# A helical minibinder against a YdhG-like domain

The starting design was a 64-residue minibinder of three helices, lying across the strands and loops of a bacterial YdhG-like domain-containing protein. All structures and binding effects here were computed rather than measured, and may be mistaken.

Target sequence: MATTDKATKEQQAVVDKIDSMPEPYRSIGRRLHEAILSAGPKLKPRLWYGMPGYATGRSTPVIVFFRLDDELMTFGLTEKAQVQRDPAATDALLPCAWYLNEFDEATAVRVGEIVRSAFGE

Starting design: STAKQRFFRRQRASLLQNMPNASPEFLEKYDRAEAIYAVIMDELPEDASDAEVQALFRELEAQQ

Backbone model:
């Protein structure tokens, strides 16, 4: 189908990357992908240096990504994300990277909060 | 570049804050992968195919 070529190819490349991962990381990656897109339904997936990446458009910077390095899966925000300070925080830390070795409902909720904040609402 | 250096420093600092009990082995693995991605981000465009990225990753990994 030529009519959805570029956006469909970009989304398929992300799906293919996740599907290439060994278990349990394939299942974790699929759930992470779903959680990201559920939090931002207009987000466009594409590979970002070979990593699953997510942006508000096909021509805007990648804001959220994740990768698997051997058995180390990390989820992160790029420098283009709007990282909001926790209003209760007493320090200057801005969280932008997390390690994942499992994916439960609490993780899905937290990922949704991070993603919504990263895209500025 | 300086922007990429800041990016990697931010990622590492945040990761350690979110995983305060990281073992030395974990940190060594993370640092090795991050060093490879620093080269990938310097040498390839961000939209490089997965095949291109994996080829360079394997080449750099063999140099470690």
């Amino acid at each position: 189908m030529a009519t959805t070529d570029k956006a469909t190819k970009e989304q398929q490349a992300v799906v293919d990357k996740i599907d290439s991962m060994p278990e349990p990381y394939r299942s974790i990656g699929r759930r992470l992908h779903e959680a990201i897109l559920s939090a931002g339904p207009k987000l466009k997936p594409r590979l970002w240096y070979g990593m699953p990446g997510y942006a508000t458009g096909r021509s805007t910077p990648v804001i959220v990504f994740f990768r698997l390095d051997d058995e180390l899966m990390t989820f992160g925000l790029t420098e283009k994300a709007q990282v909001q300070r926790d209003p209760a925080a007493t320090d200057a830390l801005l969280p932008c990277a997390w390690y994942l070795n499992e994916f439960d409902e609490a993780t899905a909720v937290r990922v949704g909060e991070i993603v919504r904040s990263a895209f500025g609402e | 570049s300086t922007a990429k250096q800041r990016f990697f420093r931010r990622q590492r600092a945040s990761l350690l804050q979110n995983m305060p009990n990281a073992s030395p082995e974990f940190l060594e693995k993370y640092d090795r992968a991050e060093a490879i991605y620093a080269v990938i981000m310097d040498e390839l465009p961000e939209d490089a195919s997965d095949a291109e990225v994996q080829a360079l990753f394997r080449e750099l990994e063999a140099q470690q």

Helix 1 ran from the target's Trp48 and Phe65 to its Pro95–Tyr99 segment. Helix 2 stretched from the target's Leu72 and Tyr99 past Arg67 to Tyr49, and helix 3 reached the target's Lys17. Each variant carried binder mutations made on the best design so far, the incumbent, and was compared with it.

## Contacts along the three helices

The first variant combined N18W and D50T. In helix 1, Asn18 had hydrogen-bonded to the backbone of the target's Ala97 and rested on Trp98, while Asp50 in helix 3 had formed a salt bridge with the target's Lys17. Predicted binding was far weaker, and the starting design stayed. The variant could not be placed reliably on the target. Losing both polar groups may have been responsible, as may the bulk of tryptophan.

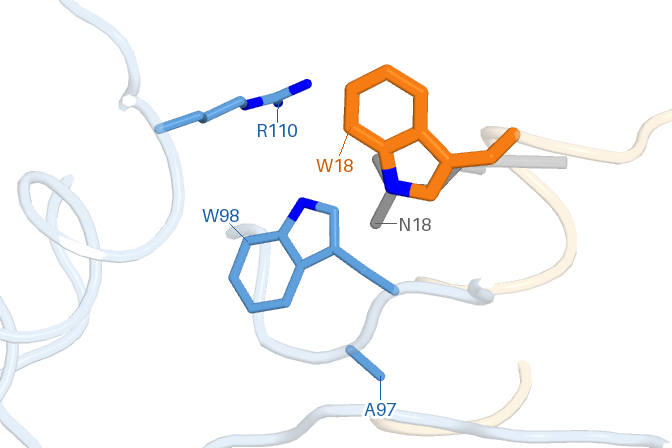
N18W beside Ala97 and Trp98, with the old side chain gray, the new one orange and target residues blue. These views use one predicted model apiece and draw its polar contacts as dashes; some don't hold up in repeat predictions, and the text doesn't count them.

Y37M and F57K came next. Tyr37 in helix 2 had lain against the target's Met51 and Arg67, whereas Phe57 in helix 3 had no lasting partner on the target. This variant was more likely to bind, by the model, and became the incumbent. Met37 kept the Met51 contact, and Lys57 formed a salt bridge with the target's Asp69. Either the added charge pair or the more flexible methionine could have helped.

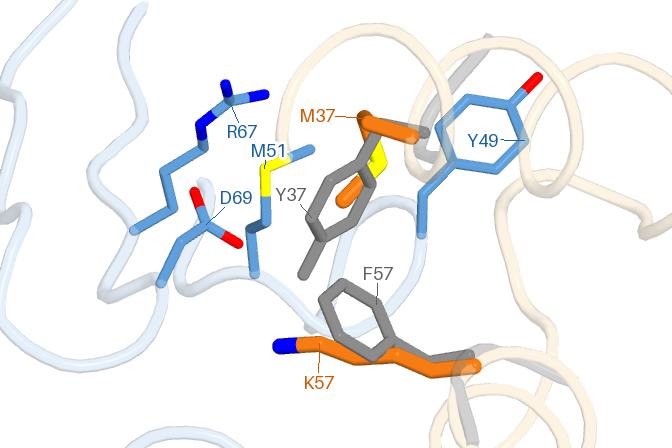
Y37M and F57K with the target's Met51, Arg67 and Asp69.

L15E was paired with M41I. Leu15 in helix 1 had packed against the target's Trp98 and Tyr99, and Met41 in helix 2 against its Trp48 and Tyr49. Predicted binding weakened sharply. Glu15 hydrogen-bonded to the target's Thr74 but left Tyr99, Ile41 lost Trp48, and the binder's Asn18 lost its bond to the target backbone. A hydrogen bond may not have repaid the cost of stripping water from a carboxylate, though the shorter reach of isoleucine could also have mattered.

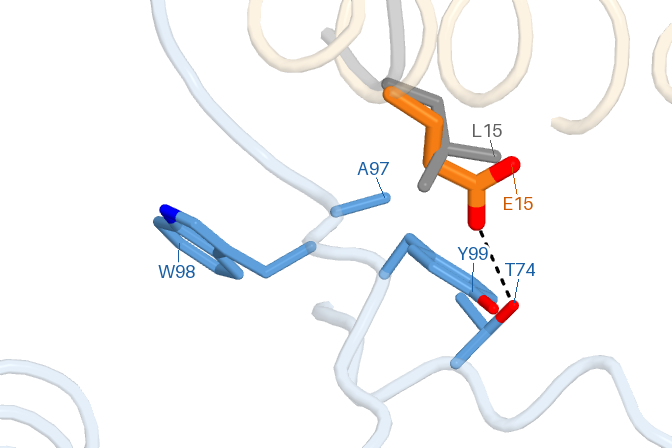
L15E among the target's Thr74, Ala97, Trp98 and Tyr99.

F26D and D50E altered a helix 2 ring seated on the target's Leu72 and Tyr99, and the aspartate paired with its Lys17. By the model, the result was less likely to bind. Glu50 preserved the salt bridge, while Asp26 made no lasting contact, so the missing ring was the likelier cause.

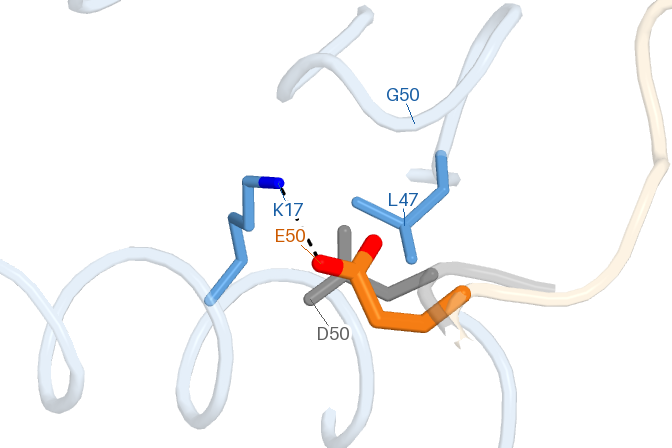
D50E near the target's Lys17, Leu47 and Gly50.

Another variant joined S14I to F26M. Ser14 in helix 1 had nestled against the target's Pro95, Cys96 and Ala97, hydrogen-bonding to the backbone of the latter two, and Phe26 had covered its Leu72 and Tyr99. Much weaker binding was predicted. Ile14 still touched Pro95 and Cys96 but made neither bond, and Met26 only grazed Leu72. The binder's Phe7 also left the target's Trp48, which suggested that helix 1 had shifted.

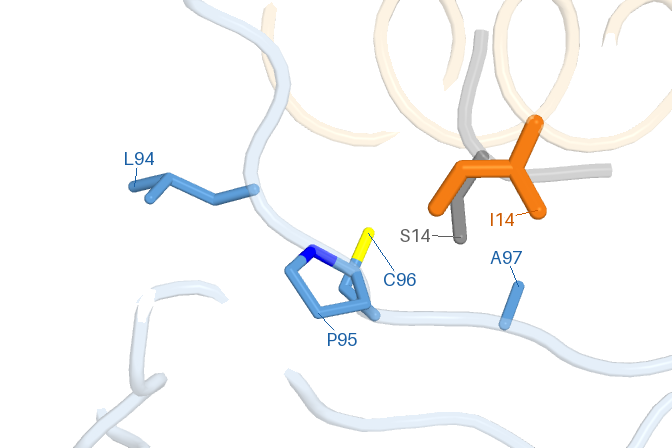
S14I against the target's Leu94, Pro95, Cys96 and Ala97.

## The patches around the target's Tyr99 and Trp48

F26G, on its own, removed the side chain that lay on the target's Leu72 and Tyr99. The model made this variant far less likely to bind and found no dependable placement for it. Glycine offers no side chain for packing and tends to loosen helices, and both effects probably counted.

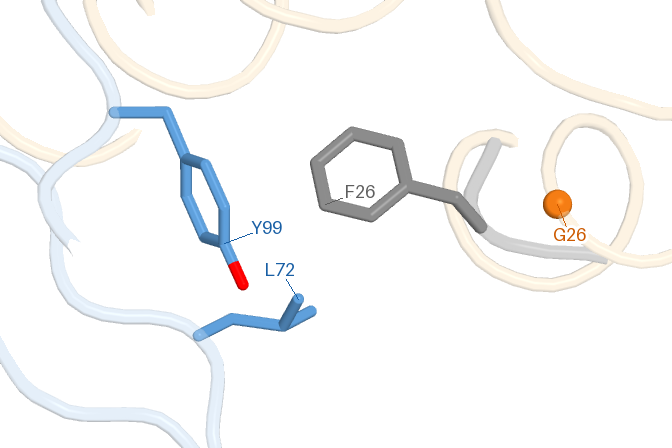
F26G laid onto the incumbent's pose, beside the target's Leu72 and Tyr99.

L15Y and M41V changed the leucine on the target's Trp98 and Tyr99 and the methionine on its Trp48 and Tyr49. Predicted binding fell steeply. Tyr15 retained both partners, but Val41 reached only Tyr49. As with isoleucine, a short, branched residue seemed unable to span the two rings, although crowding by Tyr15 could not be excluded.

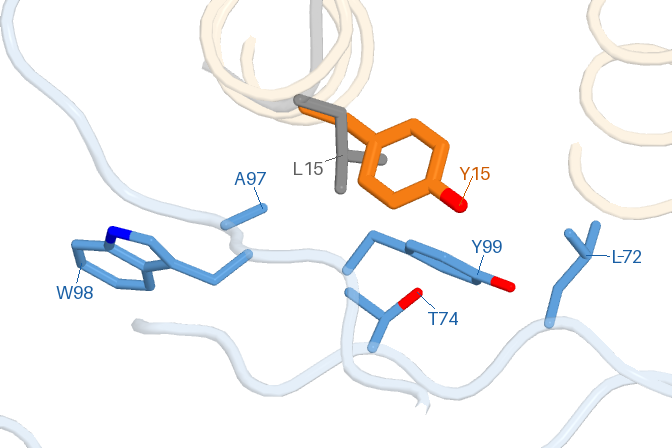
L15Y with the target's Thr74, Trp98 and Tyr99.

Y30I accompanied M41E. Tyr30 in helix 2 had only brushed the target's Arg67 and Leu72, while Met41 had bridged its Trp48 and Tyr49. The pair gave far weaker predicted binding. Ile30 found the target's Tyr99, but Glu41 held only Tyr49. Every replacement of Met41 had thus given up Trp48, a suggestive pattern even though none was tested alone.

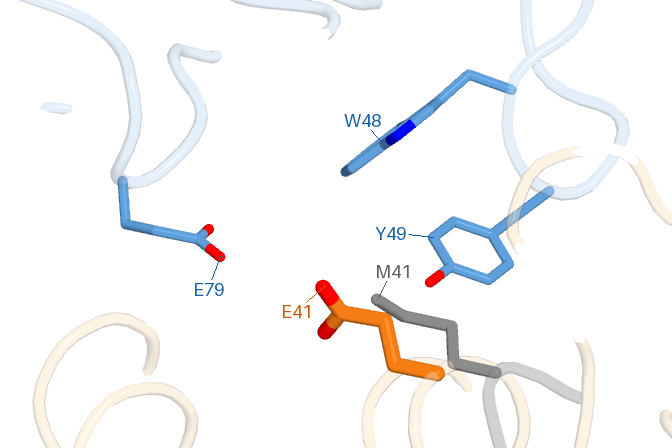
M41E beside the target's Trp48, Tyr49 and Glu79.

Y30E alone put an acid in place of the tyrosine that skimmed the target's Arg67 and Leu72. Binding was predicted to be weaker. Yet Glu30 gained a salt bridge to Arg67 and a hydrogen bond to the target's Tyr99, while the binder's Arg6 lost its salt bridge to the target's Glu79. The contacts did not readily explain the result, but partly burying a charge may have cost more than the new bonds returned.

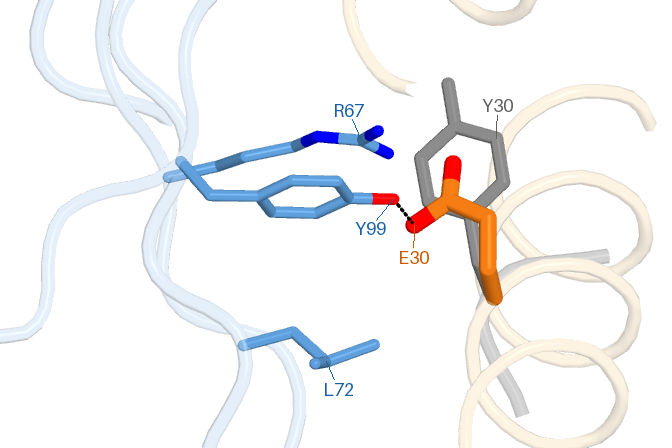
Y30E with the target's Arg67, Leu72 and Tyr99.

## The rim and the surroundings of the target's Arg67

K29L replaced a helix 2 lysine in glancing contact with the target's Leu72. Predicted binding was essentially unchanged, and the incumbent stayed. Leu29 touched Leu72 just as lightly, so the added hydrophobic surface apparently found little to cover.

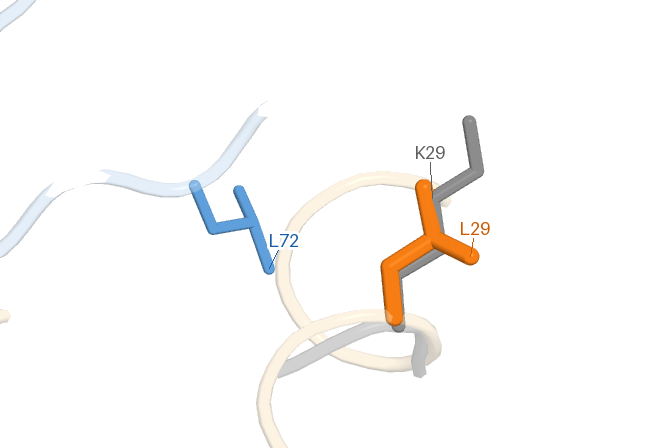
K29L near the target's Leu72.

In helix 1, A3Y and F8E changed residues that had lightly touched the target's Glu79 and Arg67, respectively. The model judged this variant less likely to bind. Tyr3 settled against Glu79, but Glu8 made no steady contact despite the nearby arginine. An uncompensated charge at position 8 or the extra bulk at position 3 might have been to blame.

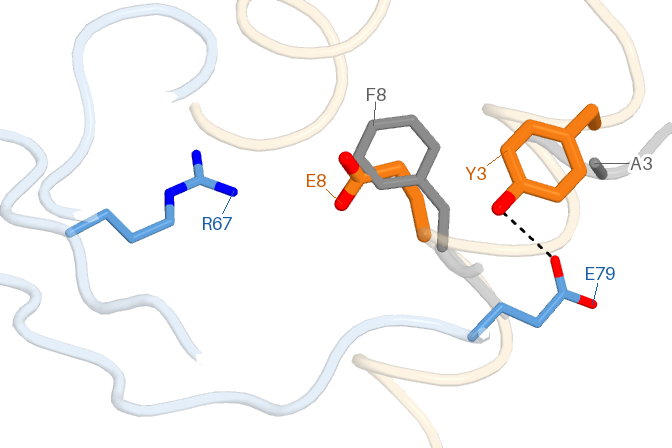
A3Y and F8E with the target's Glu79 and Arg67.

F26W enlarged the ring resting on the target's Leu72 and Tyr99. It made little difference to predicted binding and was not carried forward. Trp26 kept both partners, suggesting that this patch accepted either aromatic side chain without rewarding extra size.

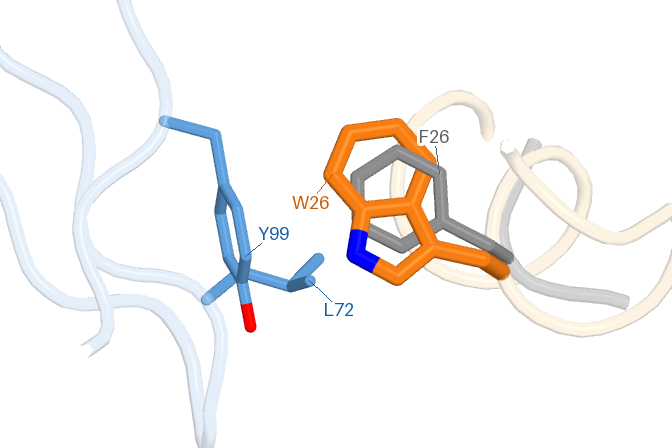
F26W against the target's Leu72 and Tyr99.

E34N exchanged a helix 2 glutamate, only marginally in contact with the target's Arg67, for a shorter, neutral amide. Predicted binding was stronger, and this variant became the incumbent. Asn34 hydrogen-bonded to Arg67, so fit may have mattered more than opposite charge. The binder's Arg6 and Phe7 lost their bonds to the target's Glu79, as in several weaker variants, which implied that those bonds were dispensable.

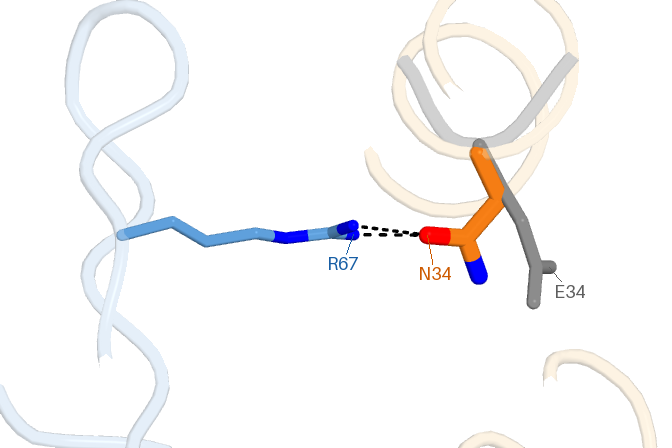
E34N beside the target's Arg67.

F26G was then combined with Y30F. Phe26 had still covered the target's Leu72 and Tyr99, and Tyr30 had skirted its Arg67, Leu72 and Thr74. This design was less likely to bind, by the model. Gly26 lost both contacts, while Phe30 packed against Leu72. That packing may have made the setback milder than with F26G alone, but the incumbent had also changed in between.

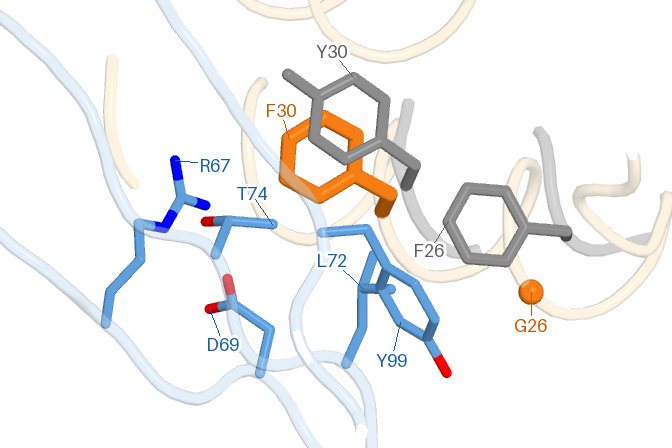
Y30F and F26G with the target's Arg67, Leu72, Thr74 and Tyr99.

## Helix 1 and the target surface beneath it

F7I replaced the ring lodged among the target's Trp48, Phe65 and Thr78. Weaker predicted binding followed. Ile7 left that cluster for the target's Glu79, and farther along the helix Gln11 lost a bond to the target's Cys96 backbone and Asn18 came off its Trp98. The broad, flat ring probably helped to seat the whole helix.

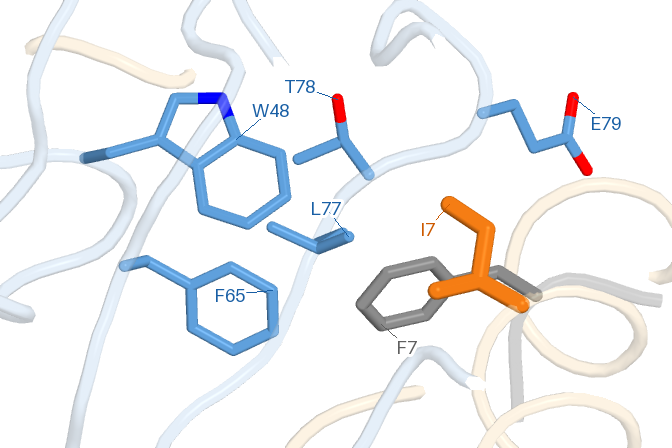
F7I among the target's Trp48, Phe65, Thr78 and Glu79.

S14V came with I40M. Ser14 had bonded to the target backbone at Cys96 and Ala97, and Ile40 in helix 2 had leaned on the target's Tyr49. The computed result was much weaker binding. Met40 kept Tyr49, whereas Val14 touched the target's Leu94, Pro95 and Cys96 without hydrogen bonding. Like isoleucine, valine is bulkier than serine and has no hydroxyl, a plausible reason for both setbacks, though neither mutation was isolated.

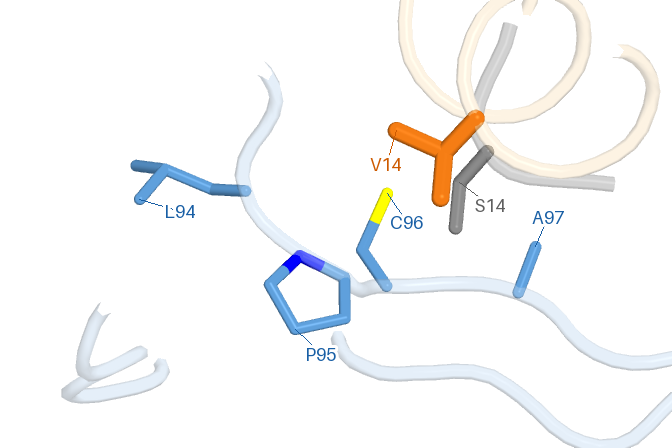
S14V beside the target's Leu94, Pro95, Cys96 and Ala97.

K4A and F8L trimmed side chains that had just reached the target's Tyr49 and Arg67, respectively. By the model, the variant was more likely to bind, and it became the incumbent. Ala4 had no regular target partner, and Leu8 still only brushed Arg67. Elsewhere, Met37 gained packing against the target's Arg67, and Lys57 lost its salt bridge to the target's Asp69. The helices may have settled differently, but the contacts offered no clear explanation.

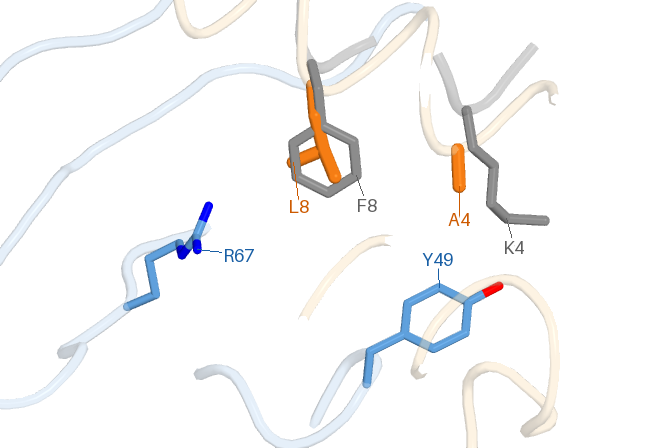
F8L and K4A with the target's Arg67 and Tyr49.

R10Q and A13K changed an arginine at the fringe of the target's Glu79 and Cys96 and an alanine with no consistent target contact. Predicted binding stayed about level, and neither mutation was kept. Gln10 grazed Cys96 and Lys13 found no partner, as might be expected of peripheral positions.

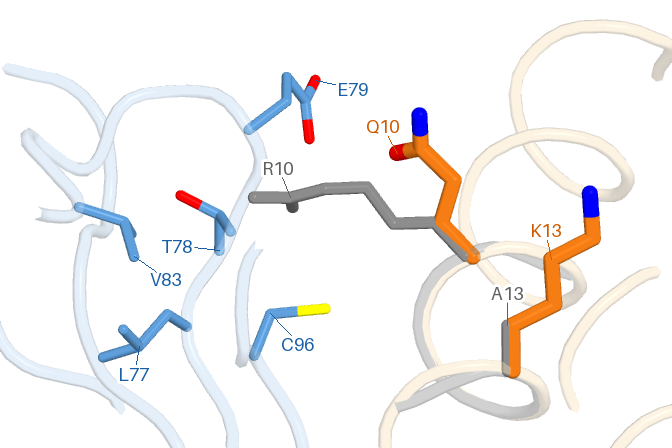
R10Q and A13K with the target's Glu79 and Cys96.

## What the target asked of a binder

The best design carried K4A, F8L, E34N, Y37M and F57K. Its interface was modelled with confidence, and its predicted binding was far stronger than that of the start.

Final design: STAAQRFLRRQRASLLQNMPNASPEFLEKYDRANAIMAVIMDELPEDASDAEVQALKRELEAQQ

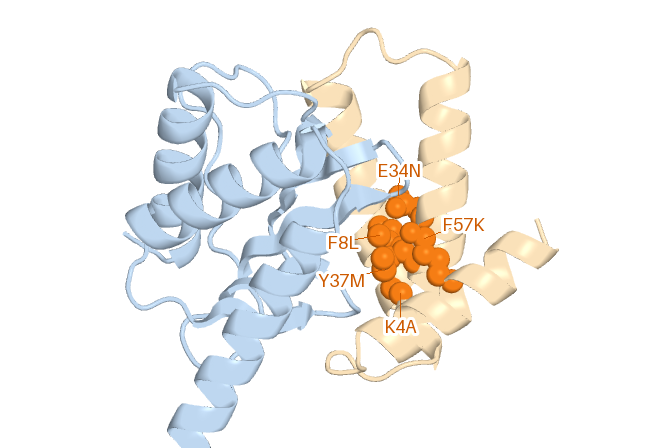
The final complex, with the target pale blue, the binder pale orange and side chains that differ from the start as orange spheres.

The predictions favored aromatic rings at two binder positions: phenylalanine at 7, against the target's Trp48 and Phe65, and phenylalanine or tryptophan at 26, over its Leu72 and Tyr99. Less directly, paired mutations supported leucine at 15 beside the target's Tyr99, and a long, unbranched methionine at 41 across its Trp48 and Tyr49.

Among polar contacts, they favored compact, neutral side chains: Asn34 for the target's Arg67 and, again on paired evidence, Ser14 and Asn18 for its backbone around Ala97. Met37 with Lys57, and Ala4 with Leu8, earned support only as pairs. The binder's Glu46 engaged the target's Arg46, Trp48 and Tyr49 in both the starting and final designs but was never varied.

The predictions argued against removing the rings at 7 and 26, putting branched hydrophobic residues at 14 or 41, and introducing acids beside the target's aromatic patches, even where the acid gained a new bond.